Designing a minibinder for a SWIM-type domain-containing protein

The target is a SWIM-type domain-containing protein from Geodermatophilaceae.

Target sequence: MTRESTFAKGRRLLTEGRLNVRSVTAAEIVAVCRGDSAEVYAAGWAPGPGWTCTCPARTTECAHLVALRLVTVVTREHS

Starting binder sequence: SEEEAFEEAMKIINSIVEKAEKGEELSEEEQEKIIEKMKEKVSGLSKKKLKKVYDYLQKVLKDMKEKGSDKDYIELIKILQTLVKNNMN

The predicted pose of the binder on its target:
């Protein structure tokens, strides 16, 4: 109950409908994720900065990015 | 090949269904492995094949809900469905 792993939290964010993936292209991934505090964070990927999230954790391993990575694939080819 | 990736994606889904029917426990590590393997297979699929995988996942999800399958398996299928949908763009 109190020791939720980052993976488990990422899954929970997904199952609770908190992640909204706005765009997935070869050039970028753009999403927003509502955290437990009701704050909405911008999460995404781009070639330069890589994976980014505006949440306070300031890490590429936050639960919001875990959630985003579970349901997206970074591709180097265009369809 | 695309056909090979499609067959493997379908095998992954069918394996999940088998595990759910047997009542096997679904560990966090196993979920991670399944998701990563599916990511590999869907990245090689055309939009036509991705739609077929998506439609099959919808059927499986409906069937699991009707049978009262373990919530962890239902959630895994939902995650895979979202993954496939995001790759159809």
């Amino acid at each position: 109950m109190t020791r939720e792993s980052t993976f488990a939290k990422g899954r929970r964010l997904l199952t609770e409908g908190r992640l909204n993936v706005r765009s997935v292209t070869a050039a970028e991934i753009v999403a927003v994720c509502r955290g437990d505090s009701a704050e909405v964070y911008a999460a995404g990927w781009a070639p330069g900065p890589g994976w980014t999230c505006t949440c306070p954790a300031r890490t590429t391993e936050c639960a919001h990015l875990v959630a985003l990575r579970l349901v997206t694939v970074v591709t180097r080819e265009h369809s | 090949s695309e056909e090979e990736a499609f067959e493997e994606a379908m095998k992954i889904i069918n394996s999940i269904v088998e595990k759910a029917e047997k009542g096997e426990e679904l560990s966090e590590e196993e979920q991670e492995k399944i998701i990563e393997k599916m990511k590999e297979k869907v990245s090689g699929l055309s939009k036509k094949k991705l739609k077929k995988v998506y439609d099959y996942l919808q059927k499986v999800l409906k069937d699991m809900k009707e049978k009262g399958s373990d919530k962890d398996y239902i959630e895994l299928i939902k995650i895979l469905q979202t993954l496939v949908k995001n790759n159809m763009n």

Nothing here was tested at the bench: all structures and binding effects are computed predictions.

Problem: How does the binder fare with K39W+E75T?

Solution: It ranks far lower than the starting baseline. K39, in binder helix 2, hydrogen-bonds to the backbone of target R69 and rests on V73, while E75, in helix 4, touches target T15. Bulky tryptophan may not reproduce lysine's flexible reach, but the candidate cannot be placed reliably, so the cause is uncertain.

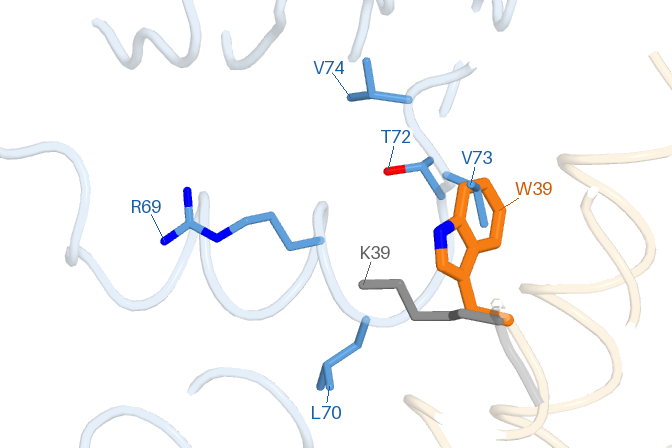
K39W overlaid on the baseline pose near target R69, L70 and V73, with the old side chain gray, the new one orange and target residues blue. Each close-up shows one of several predicted models, with close polar atoms joined by dashes; the text counts only contacts that most of the models share.

Problem: What does E32L+L83N do?

Solution: This candidate ranks lower, and its pose is uncertain. In the baseline, E32 in helix 2 lies against target F7, and L83 in helix 4 against target V71 and T72. Polar asparagine plausibly suits the latter patch less than leucine, though neither substitution is tested alone.

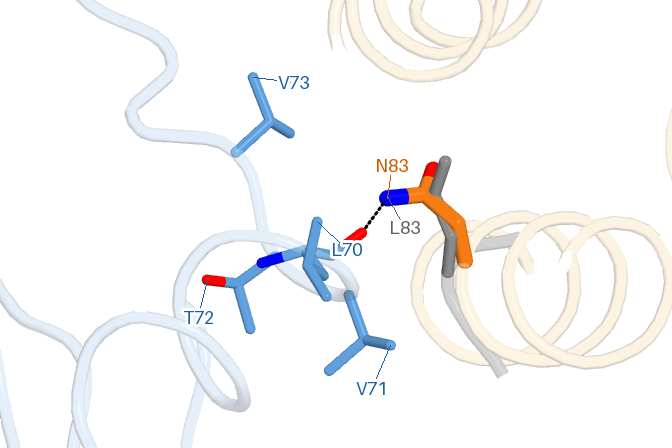
L83N beside target V71 and T72.

Problem: How does E28R+K47R+E75Q+T82L compare?

Solution: It is predicted to bind more weakly. In helix 2, R28 keeps E28's contact with target F7 but loses the hydrogen bond to S5 and the salt bridge to R11, whose positive charge may now repel it. Q75 adds a hydrogen bond to target R11, and L82 in helix 4 reaches target L14 as well as V71, yet these gains apparently fall short. Position 47 stays off the interface.

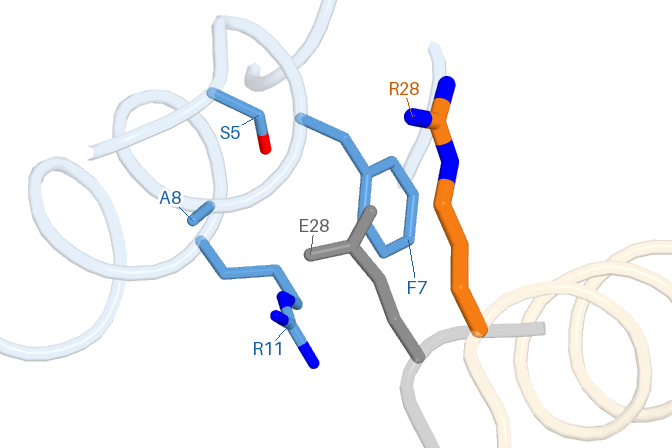
E28R near target S5, F7 and R11.

Problem: What happens with E28L+Q31D+L83Y+N87K?

Solution: The candidate ranks much lower, with no dependable pose. Leucine cannot make E28's polar bonds, and aspartate is shorter than Q31, which touches target F7 and hydrogen-bonds to R11. Tyrosine may crowd target V71 and T72, while the original N87 only grazes target V73. The blame cannot be divided.

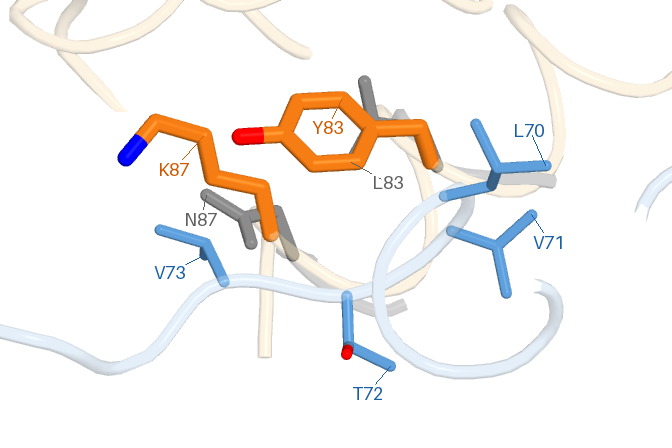
L83Y+N87K beside target V71, T72 and V73.

Problem: Where does E75D+T82I rank?

Solution: Higher, and it becomes the baseline. D75 keeps the contact with target T15 and adds a salt bridge to R11. I82 meets target V71 as threonine did, but with a wholly nonpolar side chain. Either the charge pairing or the better hydrophobic match could explain the gain, which comes despite binder N86 losing touch with target V24.

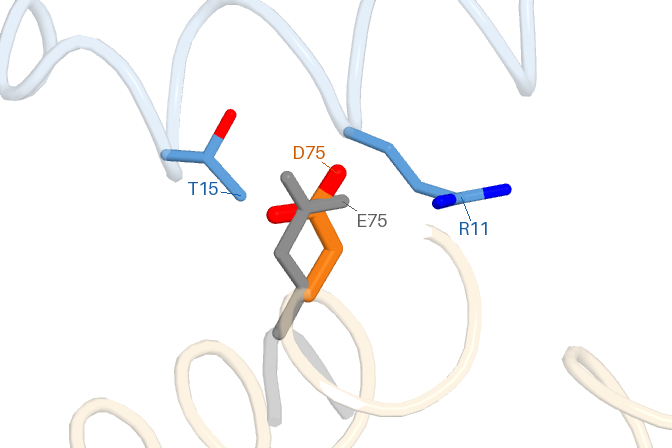
E75D with target R11 and T15.

Problem: What follows from E32M+N87Q?

Solution: Tighter binding is predicted, and both substitutions are carried forward. M32 replaces a charged group beside target F7 with a flexible, nonpolar chain, a natural partner for an aromatic ring. The longer Q87, in helix 4, settles against target V73, which asparagine only brushed. Either could contribute.

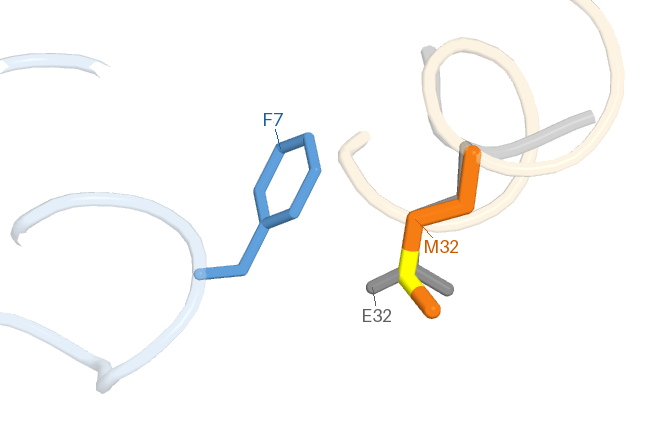
E32M beside target F7.

Problem: How does E4R+K78M+I79V+I82L fare?

Solution: It ranks higher and is the new baseline. In helix 4, M78 touches target T15, where lysine had no lasting contact. The smaller V79 keeps target L14 but releases R11, and L82 retains target L14 and V71. R4, in helix 1, has no steady partner. Elsewhere, binder K39 gains target L70 but loses a hydrogen bond to the T72 backbone, and D75 loses its salt bridge. Better nonpolar packing may outweigh these losses.

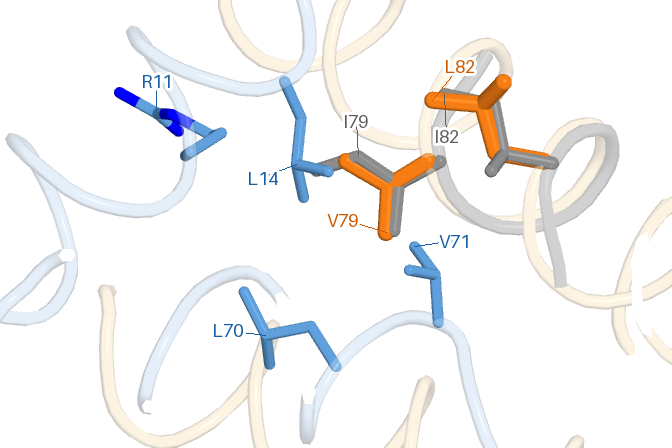
I79V+I82L near target R11, L14 and V71.

Problem: What about E40L+S69A?

Solution: The ranking is about the same, so the baseline stays. Neither position 40 in binder helix 2 nor position 69 in a binder loop holds a contact with the target, before or after.

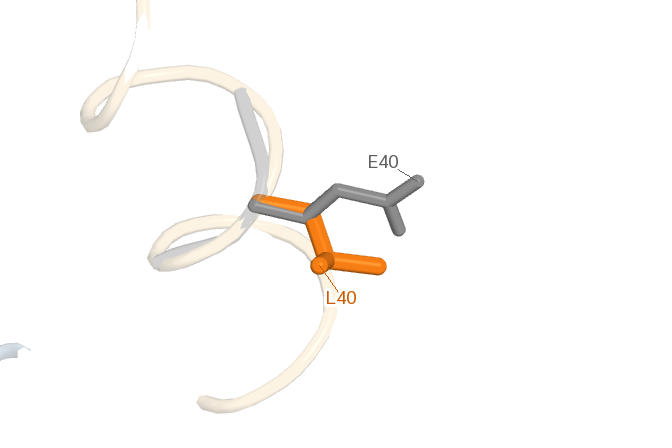
E40L, with no target residue close enough to draw.

Problem: What does V79I+L83I do?

Solution: The model predicts weaker binding. I79 regains target R11, but I83 keeps only target V71 and lets go of T72. Binder M32 picks up target L70, and K39 adds hydrogen bonds to the target backbone, so extra contacts do not guarantee a better rank. Isoleucine branches closer to the backbone than leucine and may fit position 83 less well, although reversing I79V could also matter.

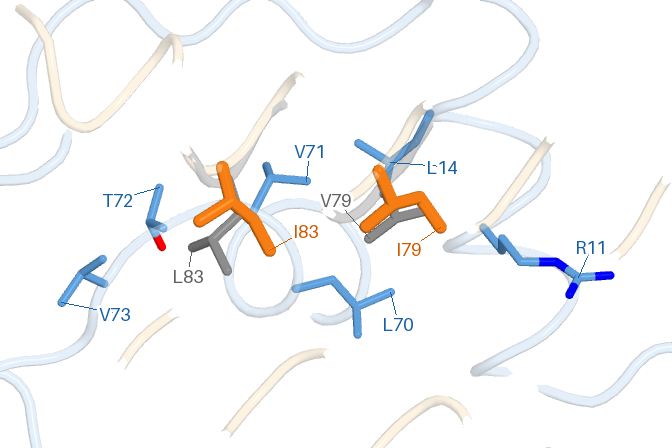
V79I+L83I near target R11, L14, V71 and T72.

Problem: How does E7R+S69A compare?

Solution: It ranks level with the baseline and is not kept. The charge reversal in binder helix 1 creates no stable target contact, and neither does the loop alanine.

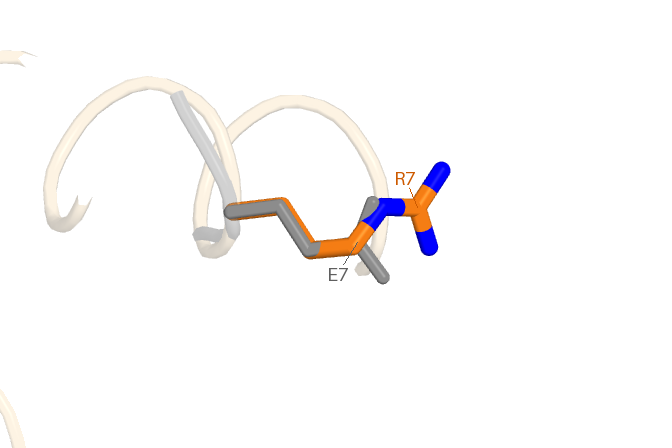
E7R, with no target residue within drawing range.

Problem: Where does K59R+M64L rank?

Solution: About where the baseline does. Both substitutions preserve the side chain's character and sit in binder helix 3, without engaging the target.

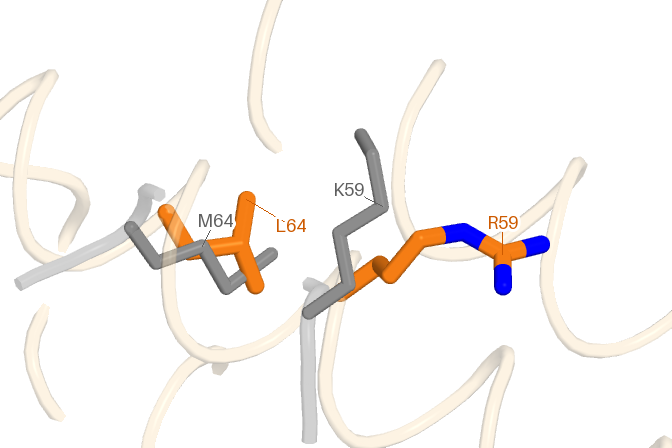
K59R+M64L, with no target residue near enough to show.

Problem: What happens with K62R+D63L?

Solution: Predicted binding is essentially unchanged. Leucine removes a negative charge from helix 3, but both positions remain off the interface, and the baseline stands.

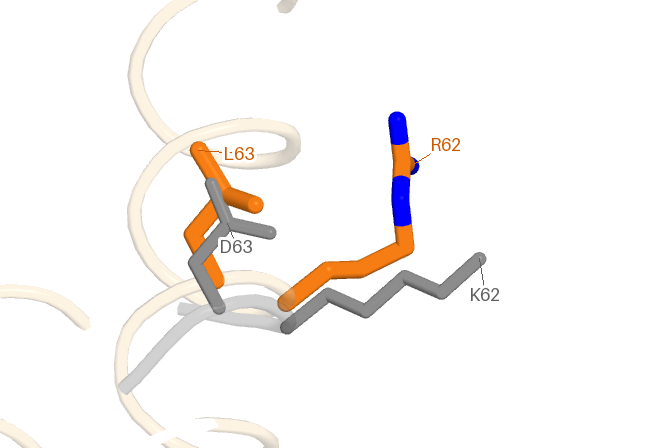
K62R+D63L, with no target residue close enough to draw.

Problem: How does Q31V+K39W+L83E+Q87D fare?

Solution: It ranks far lower, and the model cannot settle on a pose. Valine cannot form Q31's hydrogen bond to target R11, and tryptophan again displaces the lysine that reaches target R69, L70 and V73. E83 brings a charge to the leucine's site on target V71 and T72, probably a poor match. Q87, by now only skimming target V73, has less to lose.

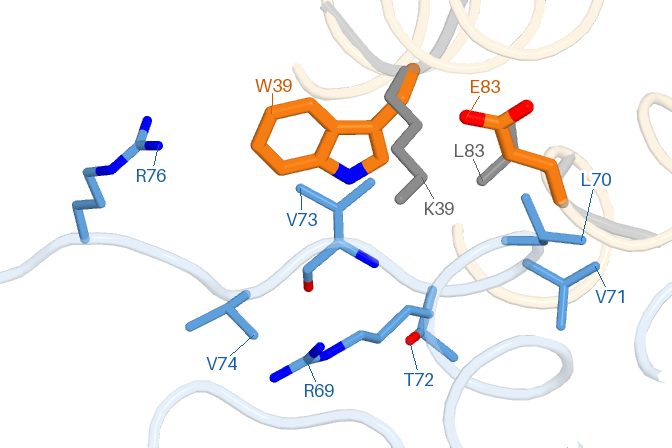
K39W+L83E overlaid on the baseline pose near target R69, L70, V71, T72 and V73.

Problem: What follows from Q31V+I35V+D75T+L82K?

Solution: Much weaker binding is predicted. In helix 2, V31 loses target F7 and R11, and V35 loses target F7 and L70, suggesting that valine is too short at both sites. T75 trades target R11 and T15 for L14. Charged K82 hardly reaches target V71 and leaves L14, both of which leucine covered. Contacts thus erode along both binding helices.

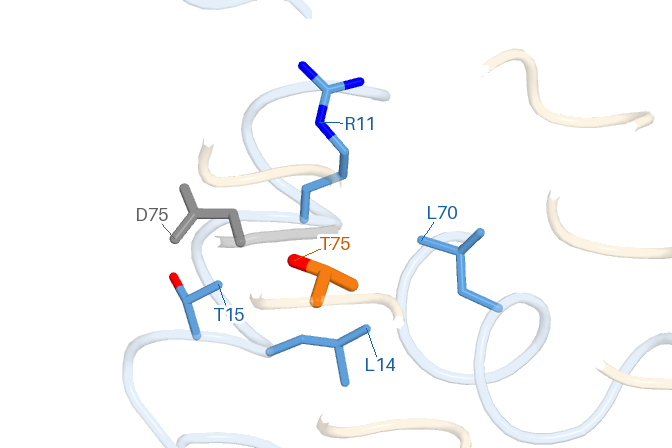
D75T near target R11, L14 and T15.

Problem: What does I35R+D72E+L82H+L83F do?

Solution: The candidate ranks much lower and has no trustworthy pose. Arginine puts a charge where I35 meets target F7 and L70. Glutamate lengthens binder D72, which forms a salt bridge with target R11 in the baseline. Histidine and phenylalanine replace the leucines around target V71 with rigid rings. Poor packing is a plausible but unconfirmed cause.

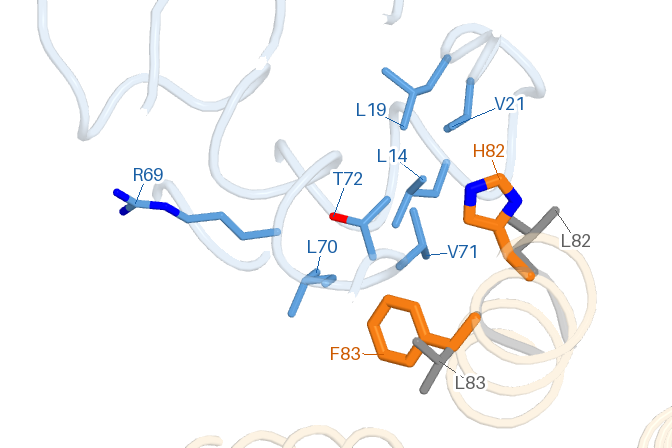
L82H+L83F overlaid on the baseline pose near target L14, V71 and T72.

Problem: How does E21D+S43V compare?

Solution: It ranks about the same and is not adopted. V43, in helix 2, rests on target V73 where serine made only a glancing contact, but this brings no evident benefit. Position 21, in helix 1, stays clear of the target.

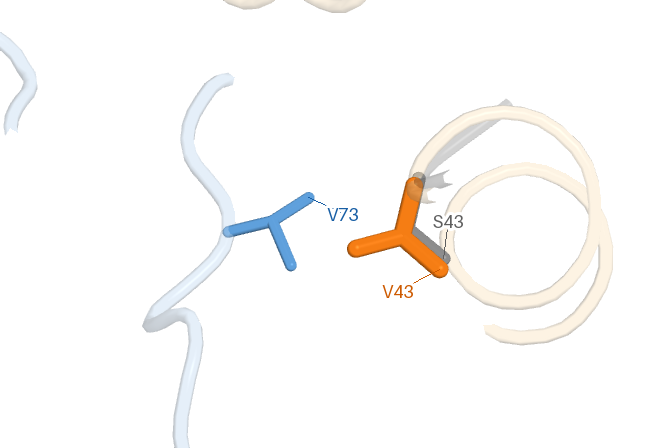
S43V beside target V73.

Problem: Where does E8R+Q58N rank?

Solution: Roughly even with the baseline, which is retained. Neither binder position, in helices 1 and 3 respectively, has a steady target partner with either side chain.

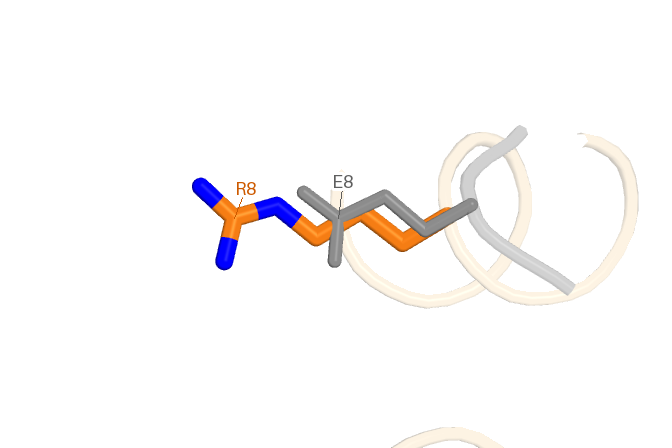
E8R, with no target residue within drawing range.

The best design is the starting binder with E4R+E32M+E75D+K78M+I79V+T82L+N87Q. It ranks far higher than the start, and its interface is predicted with confidence.

Final binder sequence: SEERAFEEAMKIINSIVEKAEKGEELSEEEQMKIIEKMKEKVSGLSKKKLKKVYDYLQKVLKDMKEKGSDKDYIDLIMVLQLLVKNQMN

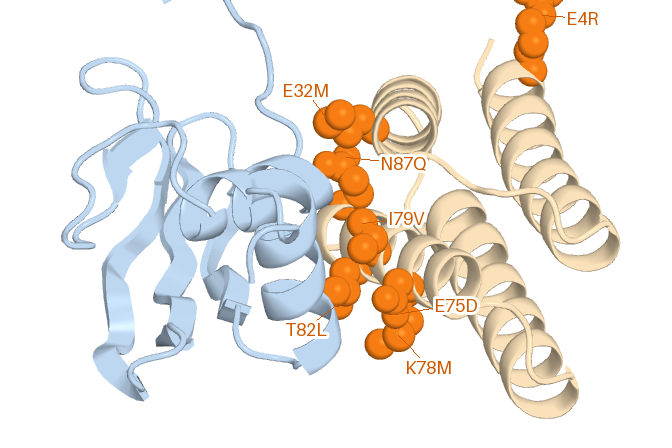
The final complex, with the target pale blue, the binder pale orange and side chains that differ from the start as orange spheres.

The predictions favor a nonpolar face built from binder helices 2 and 4. M32 and I35 cover target F7, with I35 also reaching L70. M78 meets target T15, V79 meets L14, L82 spans L14 and V71, and L83 lies on V71 and T72. Every candidate that replaces L83 ranks lower, though each carries other substitutions too.

Around that face, the model favors polar partners: binder E28 for target S5, and Q31 with acidic D72 and D75 around target R11. Binder K39 and N86 hydrogen-bond to the backbones of target R69 and V71, respectively.

The predictions argue against a positive charge at binder position 28, shorter side chains at 31 and 35, tryptophan at 39, and charges or rings among the hydrophobic positions 35, 82 and 83. These lessons are inferred from combined substitutions. Candidates that change only positions away from the interface leave predicted binding about the same.